# Nanobody substitutions against ribosomal silencing factor RsfS

The target was ribosomal silencing factor RsfS from a Paracoccaceae bacterium.

Target sequence: MQEKSQKTLSTIRDCLEDNKAFDIIEIDLKGKTEEADFMLIATGSSKTQISAISQKVMIKLKKEKVLSKIEGIDNCDWVLIDAGDVILNLFKKEVRNFYDLEKFWGSSF

Starting nanobody, numbered sequentially along the chain: QVQLVESGGGLAKPGGSLRLSCVATGTISSKYRMGWYRQAPGKDRELVAEIISGGPPNYADSVKGRFTISRDDAKNAVYLQMSDLKSEDTAVYYCNIIIFPDGSSLGRPDAYWGQGTRVTVSS

Folding the sequences together gives this model.
């Protein structure tokens, strides 16, 4: 449901902002893949901050009964949270710059 | 399970040219980026040039107009034509590929690196 994915998106975006993640961008995936509606990409200042933000996001998603999965929490250079309709990628800056996921999803051809 | 093999490095004089080659073998998905990085002694590894499927090449400012990246999709190869070489181009050059895992377009892509090929520019 479009309303549900918008609520999930807002929950995650607010959590990122409240916990001072930066360079937060939102990619609309509708028309590009059927696997999700939105991708959020953000940068954390340290592994410790990334870990803390990731845990808070998972707690908030659980409270809203959104089934979710997490990858990369052991290292925290790059955490992926799959919330179904919304995918969060939370990076250290250097790792974000190297992978540059915006180019993968911003390049249609 | 991707392997990258670089070749074409060596010694050049200022103003000279070299052509680096990188061949990828193994299972390669349809969505990937290939490129060249370099690392000079005592410096961090830096992007030189990259090419993404469906997009224009991207170059570091220090090599624009002198280096050209190209692809041969039939051979799964990427090339770096280096012209007007300068002493500051001396470095080990590494080929890199970033690919999505099989069957997933939203998972974490994997990065693979070659062993490096040395380029030395000196008079």
């Amino acid at each position: 449901m479009q309303e549900k994915s918008q609520k999930t998106l807002s929950t995650i975006r607010d959590c990122l902002e409240d916990n001072k993640a930066f360079d937060i961008i939102e990619i609309d995936l509708k028309g590009k893949t059927e696997e999700a509606d939105f991708m959020l990409i953000a940068t954390g200042s340290s592994k410790t901050q990334i870990s803390a933000i990731s845990q808070k996001v998972m707690i908030k998603l659980k409270k809203e009964k959104v089934l979710s999965k997490i990858e990369g929490i052991d290292n925290c250079d790059w955490v992926l949270i799959d919330a179904g309709d919304v995918i969060l990628n939370l990076f250290k800056k250097e790792v974000r710059n190297f992978y540059d996921l915006e180019k993968f999803w911003g390049s249609s051809f | 399970q991707v392997q990258l093999v670089e070749s074409g490095g060596g010694l050049a004089k200022p103003g000279g040219s070299l052509r680096l080659s990188c061949v990828a073998t193994g299972t390669i998905s349809s969505k990937y980026r290939m490129g060249w990085y370099r690392q000079a002694p005592g410096k961090d590894r830096e992007l030189v040039a990259e090419i993404i499927s469906g997009g224009p090449p991207n170059y570091a400012d220090s090599v624009k107009g002198r280096f050209t990246i190209s692809r041969d999709d039939a051979k799964n190869a990427v090339y770096l034509q280096m012209s007007d070489l300068k002493s500051e181009d001396t470095a080990v050059y590494y080929c890199n590929i970033i690919i999505f895992p099989d069957g997933s377009s939203l998972g974490r892509p994997d990065a693979y690196w070659g062993q490096g090929t040395r380029v030395t520019v000196s008079s």

All structures and binding outcomes here were predicted from models of the interface, and none was measured.

## Ile52 to Leu

Changing binder Ile52 to Leu in CDR2 left predicted binding unchanged. Isoleucine rested against target Lys103, whereas leucine only grazed it, which suggested that this contact contributed little. The starting design remained the incumbent.

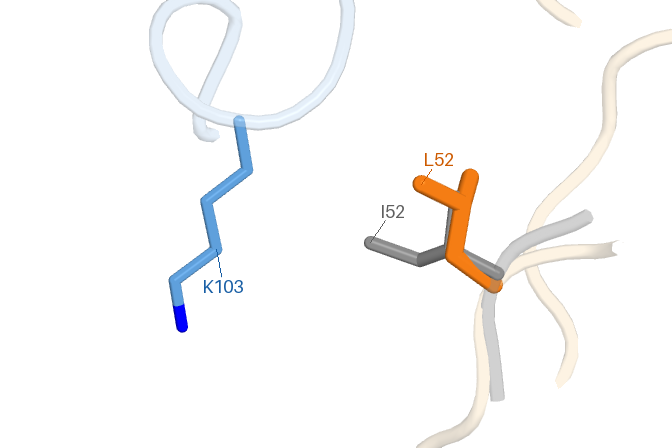
Ile52 to Leu beside target Lys103, with the old side chain in gray, the new one in orange and the target in blue. Dashes in these pictures mark polar contacts in a single prediction; the text counts only contacts that most of the models share.

## Asn96 to Val

With CDR3 Asn96 changed to Val, predicted affinity stayed about the same. Asparagine lay against the ring of target Phe98, and the more hydrophobic valine hardly reached it. The substitution was not kept.

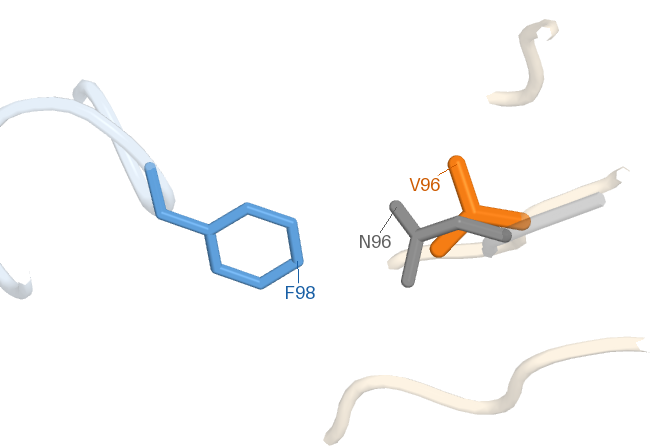
Asn96 to Val beside target Phe98.

## Arg33 to Tyr

Predicted affinity fell when CDR1 Arg33 became Tyr. Arginine had formed a hydrogen bond to the backbone of target Phe98. Tyrosine bonded instead to the backbone of target Asp100 and Phe104 and leaned on Phe104, while binder Ile52 and Leu106 gained contacts with target Phe104 and Leu29, respectively. These additions apparently did not make up for the arginine, and the candidate was dropped.

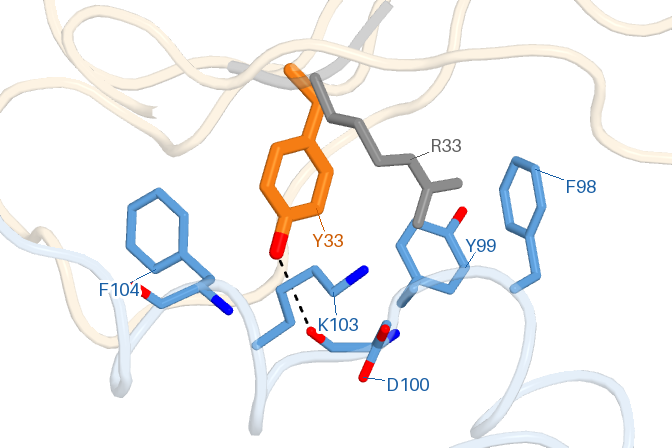
Arg33 to Tyr among target Phe98, Tyr99, Asp100, Lys103 and Phe104.

## Arg33 to Phe

Binder Arg33 to Phe was computed to be strongly unfavorable, and the candidate could not be placed reliably on the target. A phenylalanine side chain cannot donate hydrogen bonds, so the larger loss than with tyrosine was consistent with a need for a long donor that reaches the target backbone. Arg33 stayed.

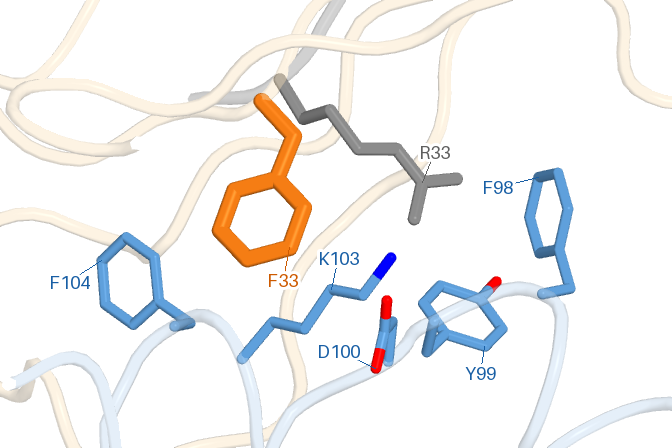
Arg33 to Phe with target Phe98, Tyr99, Asp100, Lys103 and Phe104.

## Leu106 to Tyr

The substitution of CDR3 Leu106 to Tyr made no appreciable difference to predicted binding. Leucine sat against target Glu35, Ala36, Ile87 and Trp105, and tyrosine retained only Glu35 and Ile87. The site seemed to tolerate an aromatic ring without rewarding it, so the incumbent stood.

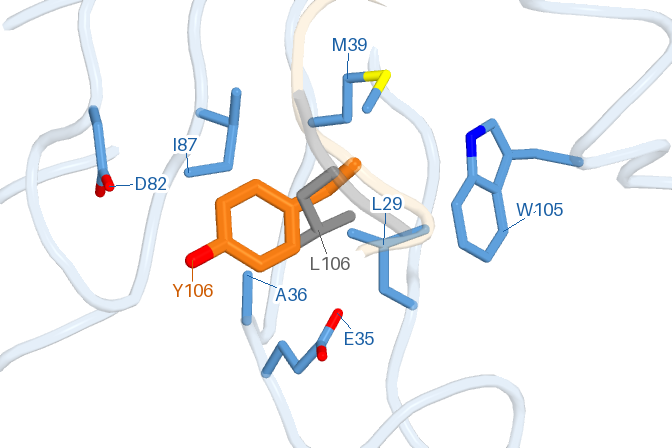
Leu106 to Tyr near target Leu29, Glu35, Ala36, Ile87 and Trp105.

## Tyr32 to Pro and Ile98 to Met

Combining Tyr32 to Pro in CDR1 with Ile98 to Met in CDR3 reduced predicted binding. In the incumbent, binder Tyr32 only brushed target Phe104, but binder Ile98 nestled among target Phe98, Tyr99 and Phe104. The candidate's binding geometry was too uncertain to show new contacts. Proline might have distorted CDR1, or methionine might have fitted the aromatic cluster less well, but neither was tested alone. Both were discarded.

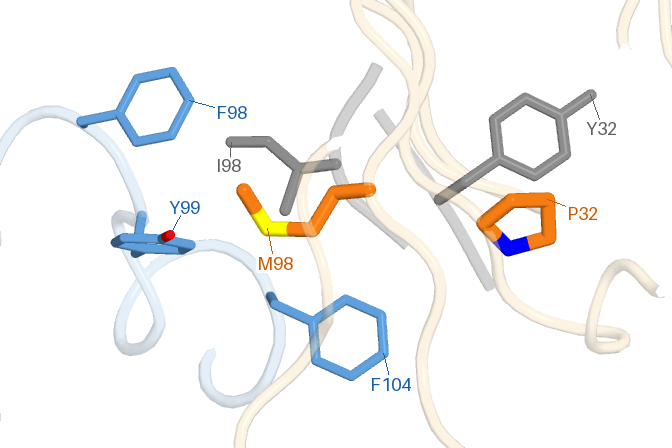
Tyr32 to Pro and Ile98 to Met with target Phe98, Tyr99 and Phe104.

## Arg108 to Met

Predicted affinity held steady when CDR3 Arg108 became Met. Both side chains lay against Trp78 and Leu80 on a target strand, and methionine also reached target Glu71. Because the positive charge could be removed at no clear cost, a long, flexible side chain appeared to matter more than charge here. The incumbent kept its arginine.

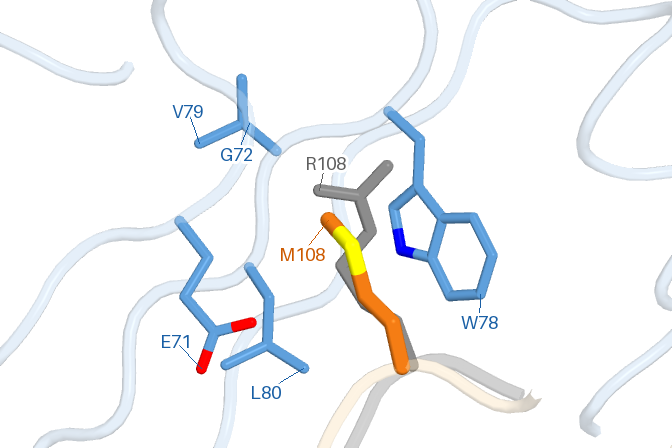
Arg108 to Met near target Glu71, Trp78 and Leu80.

## Ser104 to Asn

Changing CDR3 Ser104 to Asn improved predicted binding. Neither residue made a persistent contact with the target, so the contacts did not explain the gain. An effect on the loop's conformation was possible but not shown. This candidate became the incumbent.

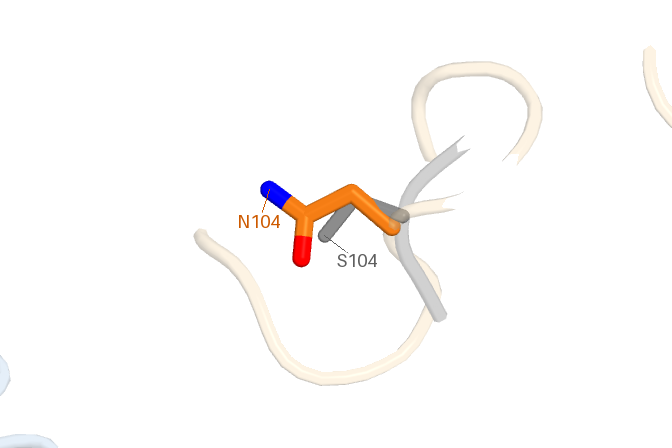
Ser104 to Asn in the binder, with no target residue close enough to be drawn.

## Phe100 to Leu

Predicted affinity rose when CDR3 Phe100 became Leu. Phenylalanine had contacted target Phe104, while leucine lay against both Phe104 and its helix neighbor Trp105. Elsewhere, binder Ser105 gained side-chain and backbone hydrogen bonds to target Glu35, and binder Leu106 reached target Leu29, although binder Lys31 lost contact with target Trp105.

The smaller, branched side chain may have let CDR3 settle more closely against the target. Leu100 was carried forward with Asn104.

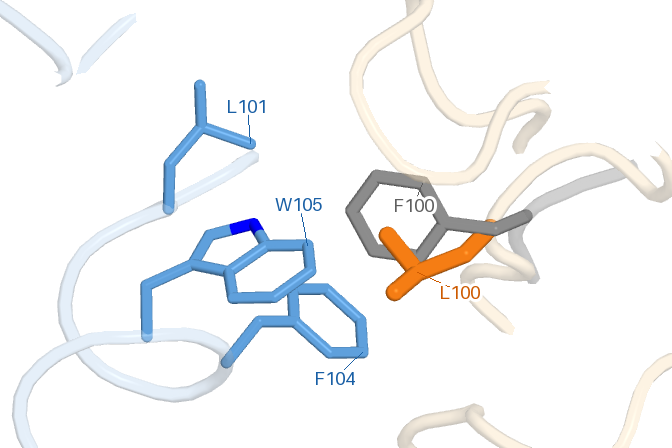
Phe100 to Leu beside target Leu101, Phe104 and Trp105.

## Arg108 to Leu

With binder Arg108 changed to Leu, predicted affinity decreased sharply. In this incumbent, arginine spanned target Glu71, Trp78 and Leu80, but leucine reached only Trp78. Binder Ser105 also lost its hydrogen bonds to target Glu35 and its contact with target Trp105, though binder Pro109 picked up target Tyr99.

Methionine had been tolerated in the starting design, so leucine's shorter, branched shape was a likelier cause than the missing charge. The substitution was dropped.

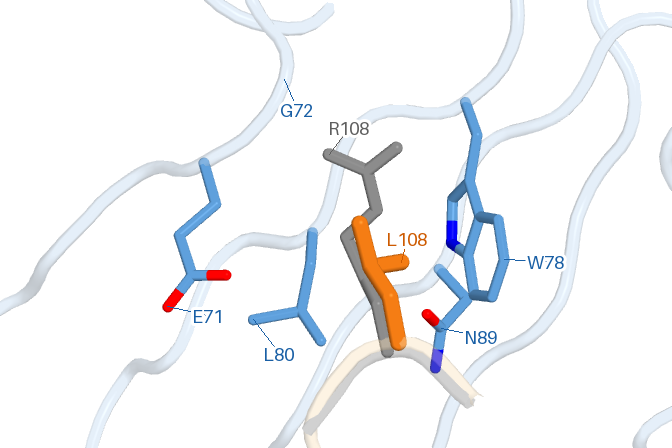
Arg108 to Leu near target Glu71, Trp78, Leu80 and Asn89.

## Ile52 to Leu and Leu106 to Val

Together, binder Ile52 to Leu and Leu106 to Val left predicted binding unchanged. Position 52 exchanged its contact with target Phe104 for a glancing one with Lys103. Val106 kept target Glu35, Ile87 and Trp105 and made a backbone hydrogen bond to Glu35, but no longer reached Leu29, Thr33 or Ala36. Gains and losses may have balanced, and the pair was not adopted.

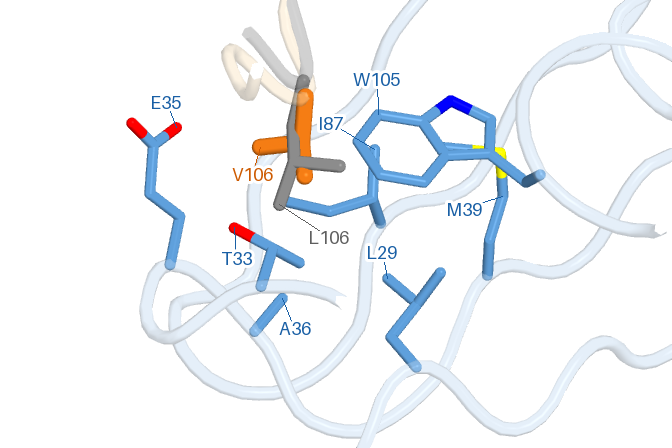
Leu106 to Val among target Leu29, Thr33, Glu35, Ala36, Ile87 and Trp105.

## Ile52 to Leu, with Leu100 and Asn104 present

Tried alone on the updated incumbent, binder Ile52 to Leu was again computed to be neutral. This time both isomers rested on target Phe104, and the position of the branch seemed unimportant. The incumbent was retained.

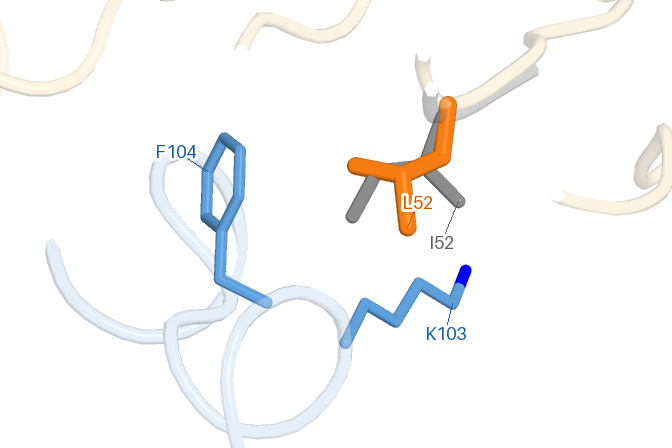
Ile52 to Leu beside target Lys103 and Phe104.

## Arg33 to Thr

Binder Arg33 to Thr greatly reduced predicted binding. The incumbent's arginine formed hydrogen bonds to the backbone of target Phe98, Tyr99 and Asp100 and lay across target Phe104. With threonine, no dependable bound arrangement emerged. Its hydroxyl can donate a hydrogen bond, but the side chain was probably too short to bridge the gap. Taken with the tyrosine and phenylalanine candidates, this pointed to a need for both arginine's reach and its guanidinium donors, and Arg33 was kept.

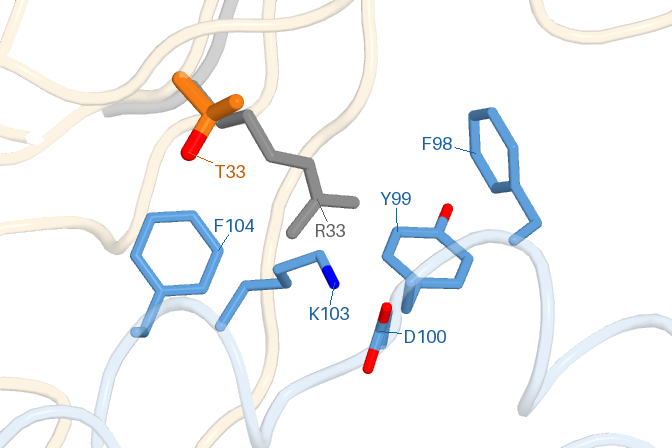
Arg33 to Thr, laid onto the earlier design's pose, with target Phe98, Tyr99, Asp100, Lys103 and Phe104.

## Pro109 to Trp

The substitution of CDR3 Pro109 to Trp was computed to be unfavorable. Proline contacted target Trp78 and Leu101, and tryptophan kept these while adding Tyr99 and Phe104. However, binder Arg33 and Ile98 both lost their packing against target Phe104. The bulky indole may have displaced useful contacts, and losing proline may also have loosened the loop. The candidate was set aside.

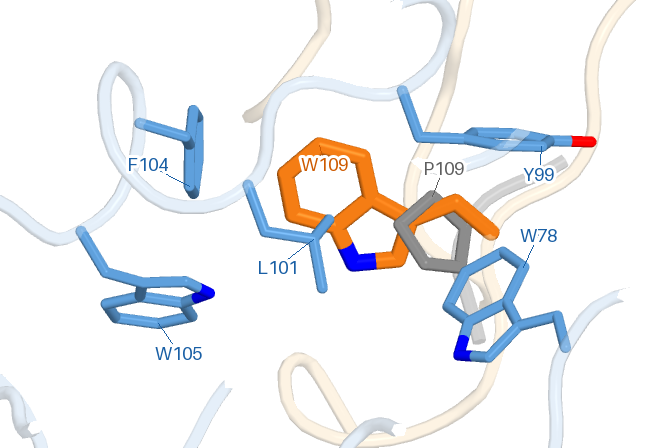
Pro109 to Trp among target Trp78, Tyr99, Leu101, Phe104 and Trp105.

## Ser105 to Ala

Predicted affinity decreased when CDR3 Ser105 became Ala. Alanine still touched target Trp105, but both the side-chain and backbone hydrogen bonds to target Glu35 disappeared. The serine hydroxyl, a good partner for a carboxylate, probably also helped hold the adjacent backbone in place. Ser105 stayed.

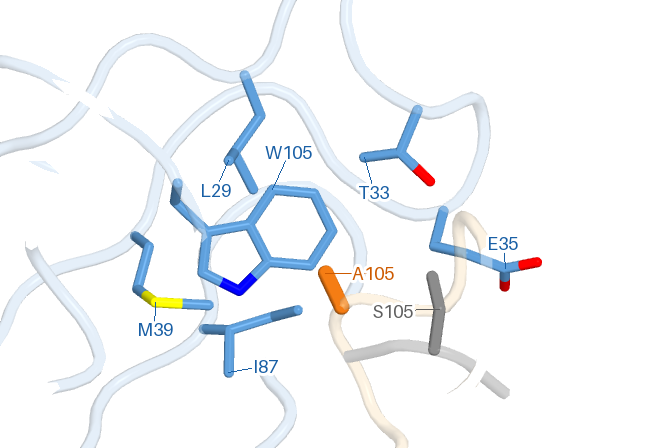
Ser105 to Ala near target Thr33, Glu35, Ile87 and Trp105.

## Ile52 to Leu and Asn58 to Asp

Pairing Ile52 to Leu with Asn58 to Asp in CDR2 increased predicted affinity. Binder position 52 lay against target Phe104 before and after. Binder Asn58 had made only marginal contact with target Lys103, whereas the negatively charged Asp58 formed a salt bridge with it.

Since Ile52 to Leu alone had been neutral on the same incumbent, the gain most likely came from the aspartate and its charge pairing. Both substitutions entered the new incumbent.

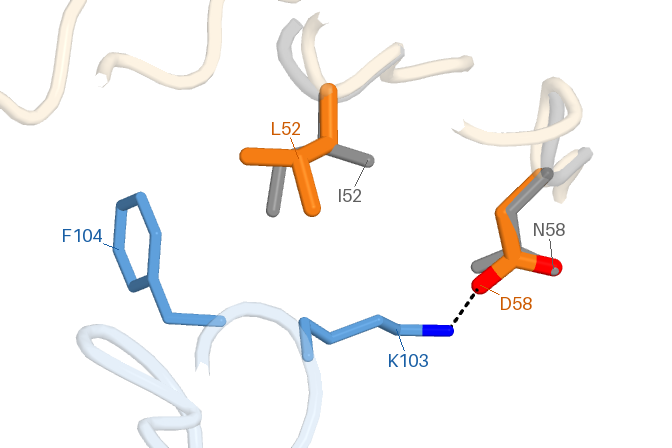
Ile52 to Leu and Asn58 to Asp beside target Lys103 and Phe104.

## Arg108 to Pro

When binder Arg108 became Pro, predicted affinity fell. Proline preserved the contacts with target Trp78 and Leu80 but did not reach Glu71. Binder Pro109 gained target Tyr99, while binder Leu106 lost its backbone hydrogen bond to target Glu35. As with leucine, a shorter residue here coincided with lost bonding to Glu35, suggesting that position 108 helped set the path of the preceding loop. The incumbent was kept.

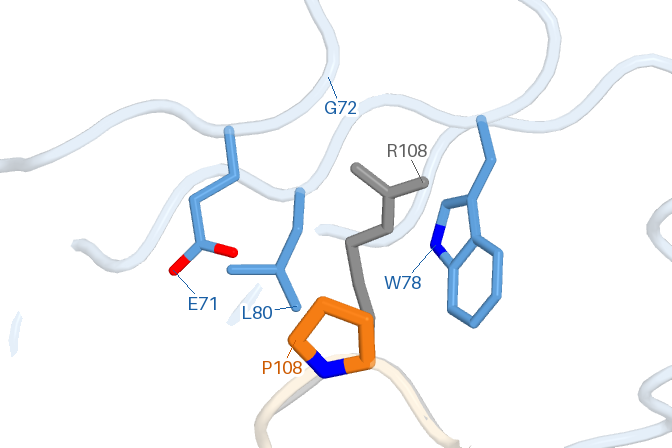
Arg108 to Pro near target Glu71, Gly72, Trp78 and Leu80.

## The final design and what RsfS wanted from a binder

The best design overall carried Ile52 to Leu, Asn58 to Asp, Phe100 to Leu and Ser104 to Asn. Its predicted binding was greatly improved over the starting nanobody, and its interface was modeled with confidence.

Final sequence: QVQLVESGGGLAKPGGSLRLSCVATGTISSKYRMGWYRQAPGKDRELVAEILSGGPPDYADSVKGRFTISRDDAKNAVYLQMSDLKSEDTAVYYCNIIILPDGNSLGRPDAYWGQGTRVTVSS

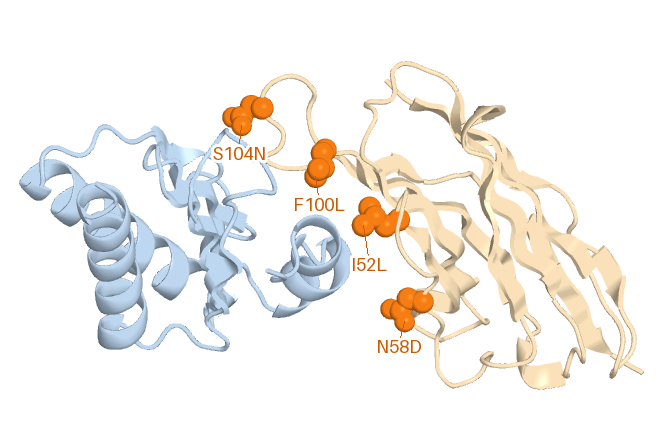
The whole final complex, with the target in pale blue, the binder in pale orange and the side chains that differ from the start as orange spheres.

The predictions favored a binder that covered the target's helical aromatic residues with moderately sized hydrophobic side chains. Binder Ile98 sat among target Phe98, Tyr99 and Phe104, binder Leu100 bridged target Phe104 and Trp105, and binder Pro109 met target Trp78 and Leu101. Binder Tyr37, Asn96, Ala111 and Trp113 also surrounded target Phe98, though only Asn96 among them was varied.

Around that core, the models preferred specific partners: arginine at binder position 33 for the backbone of target Phe98 to Asp100, serine at 105 for target Glu35, and aspartate at 58 for target Lys103. Binder position 108 did best with a long, flexible side chain, arginine or methionine, across target Glu71, Trp78 and Leu80. Asparagine was favored at binder position 104 for reasons the contacts did not reveal, while positions 52 and 106 tolerated the alternatives tried.

The predictions argued against replacing binder Arg33, removing the Ser105 hydroxyl, shortening position 108 to leucine or proline, enlarging Pro109 to tryptophan, or combining Pro32 with Met98. Added contacts did not improve predicted binding when they came at the expense of the arginine's hydrogen bonds or the existing packing around target Phe104.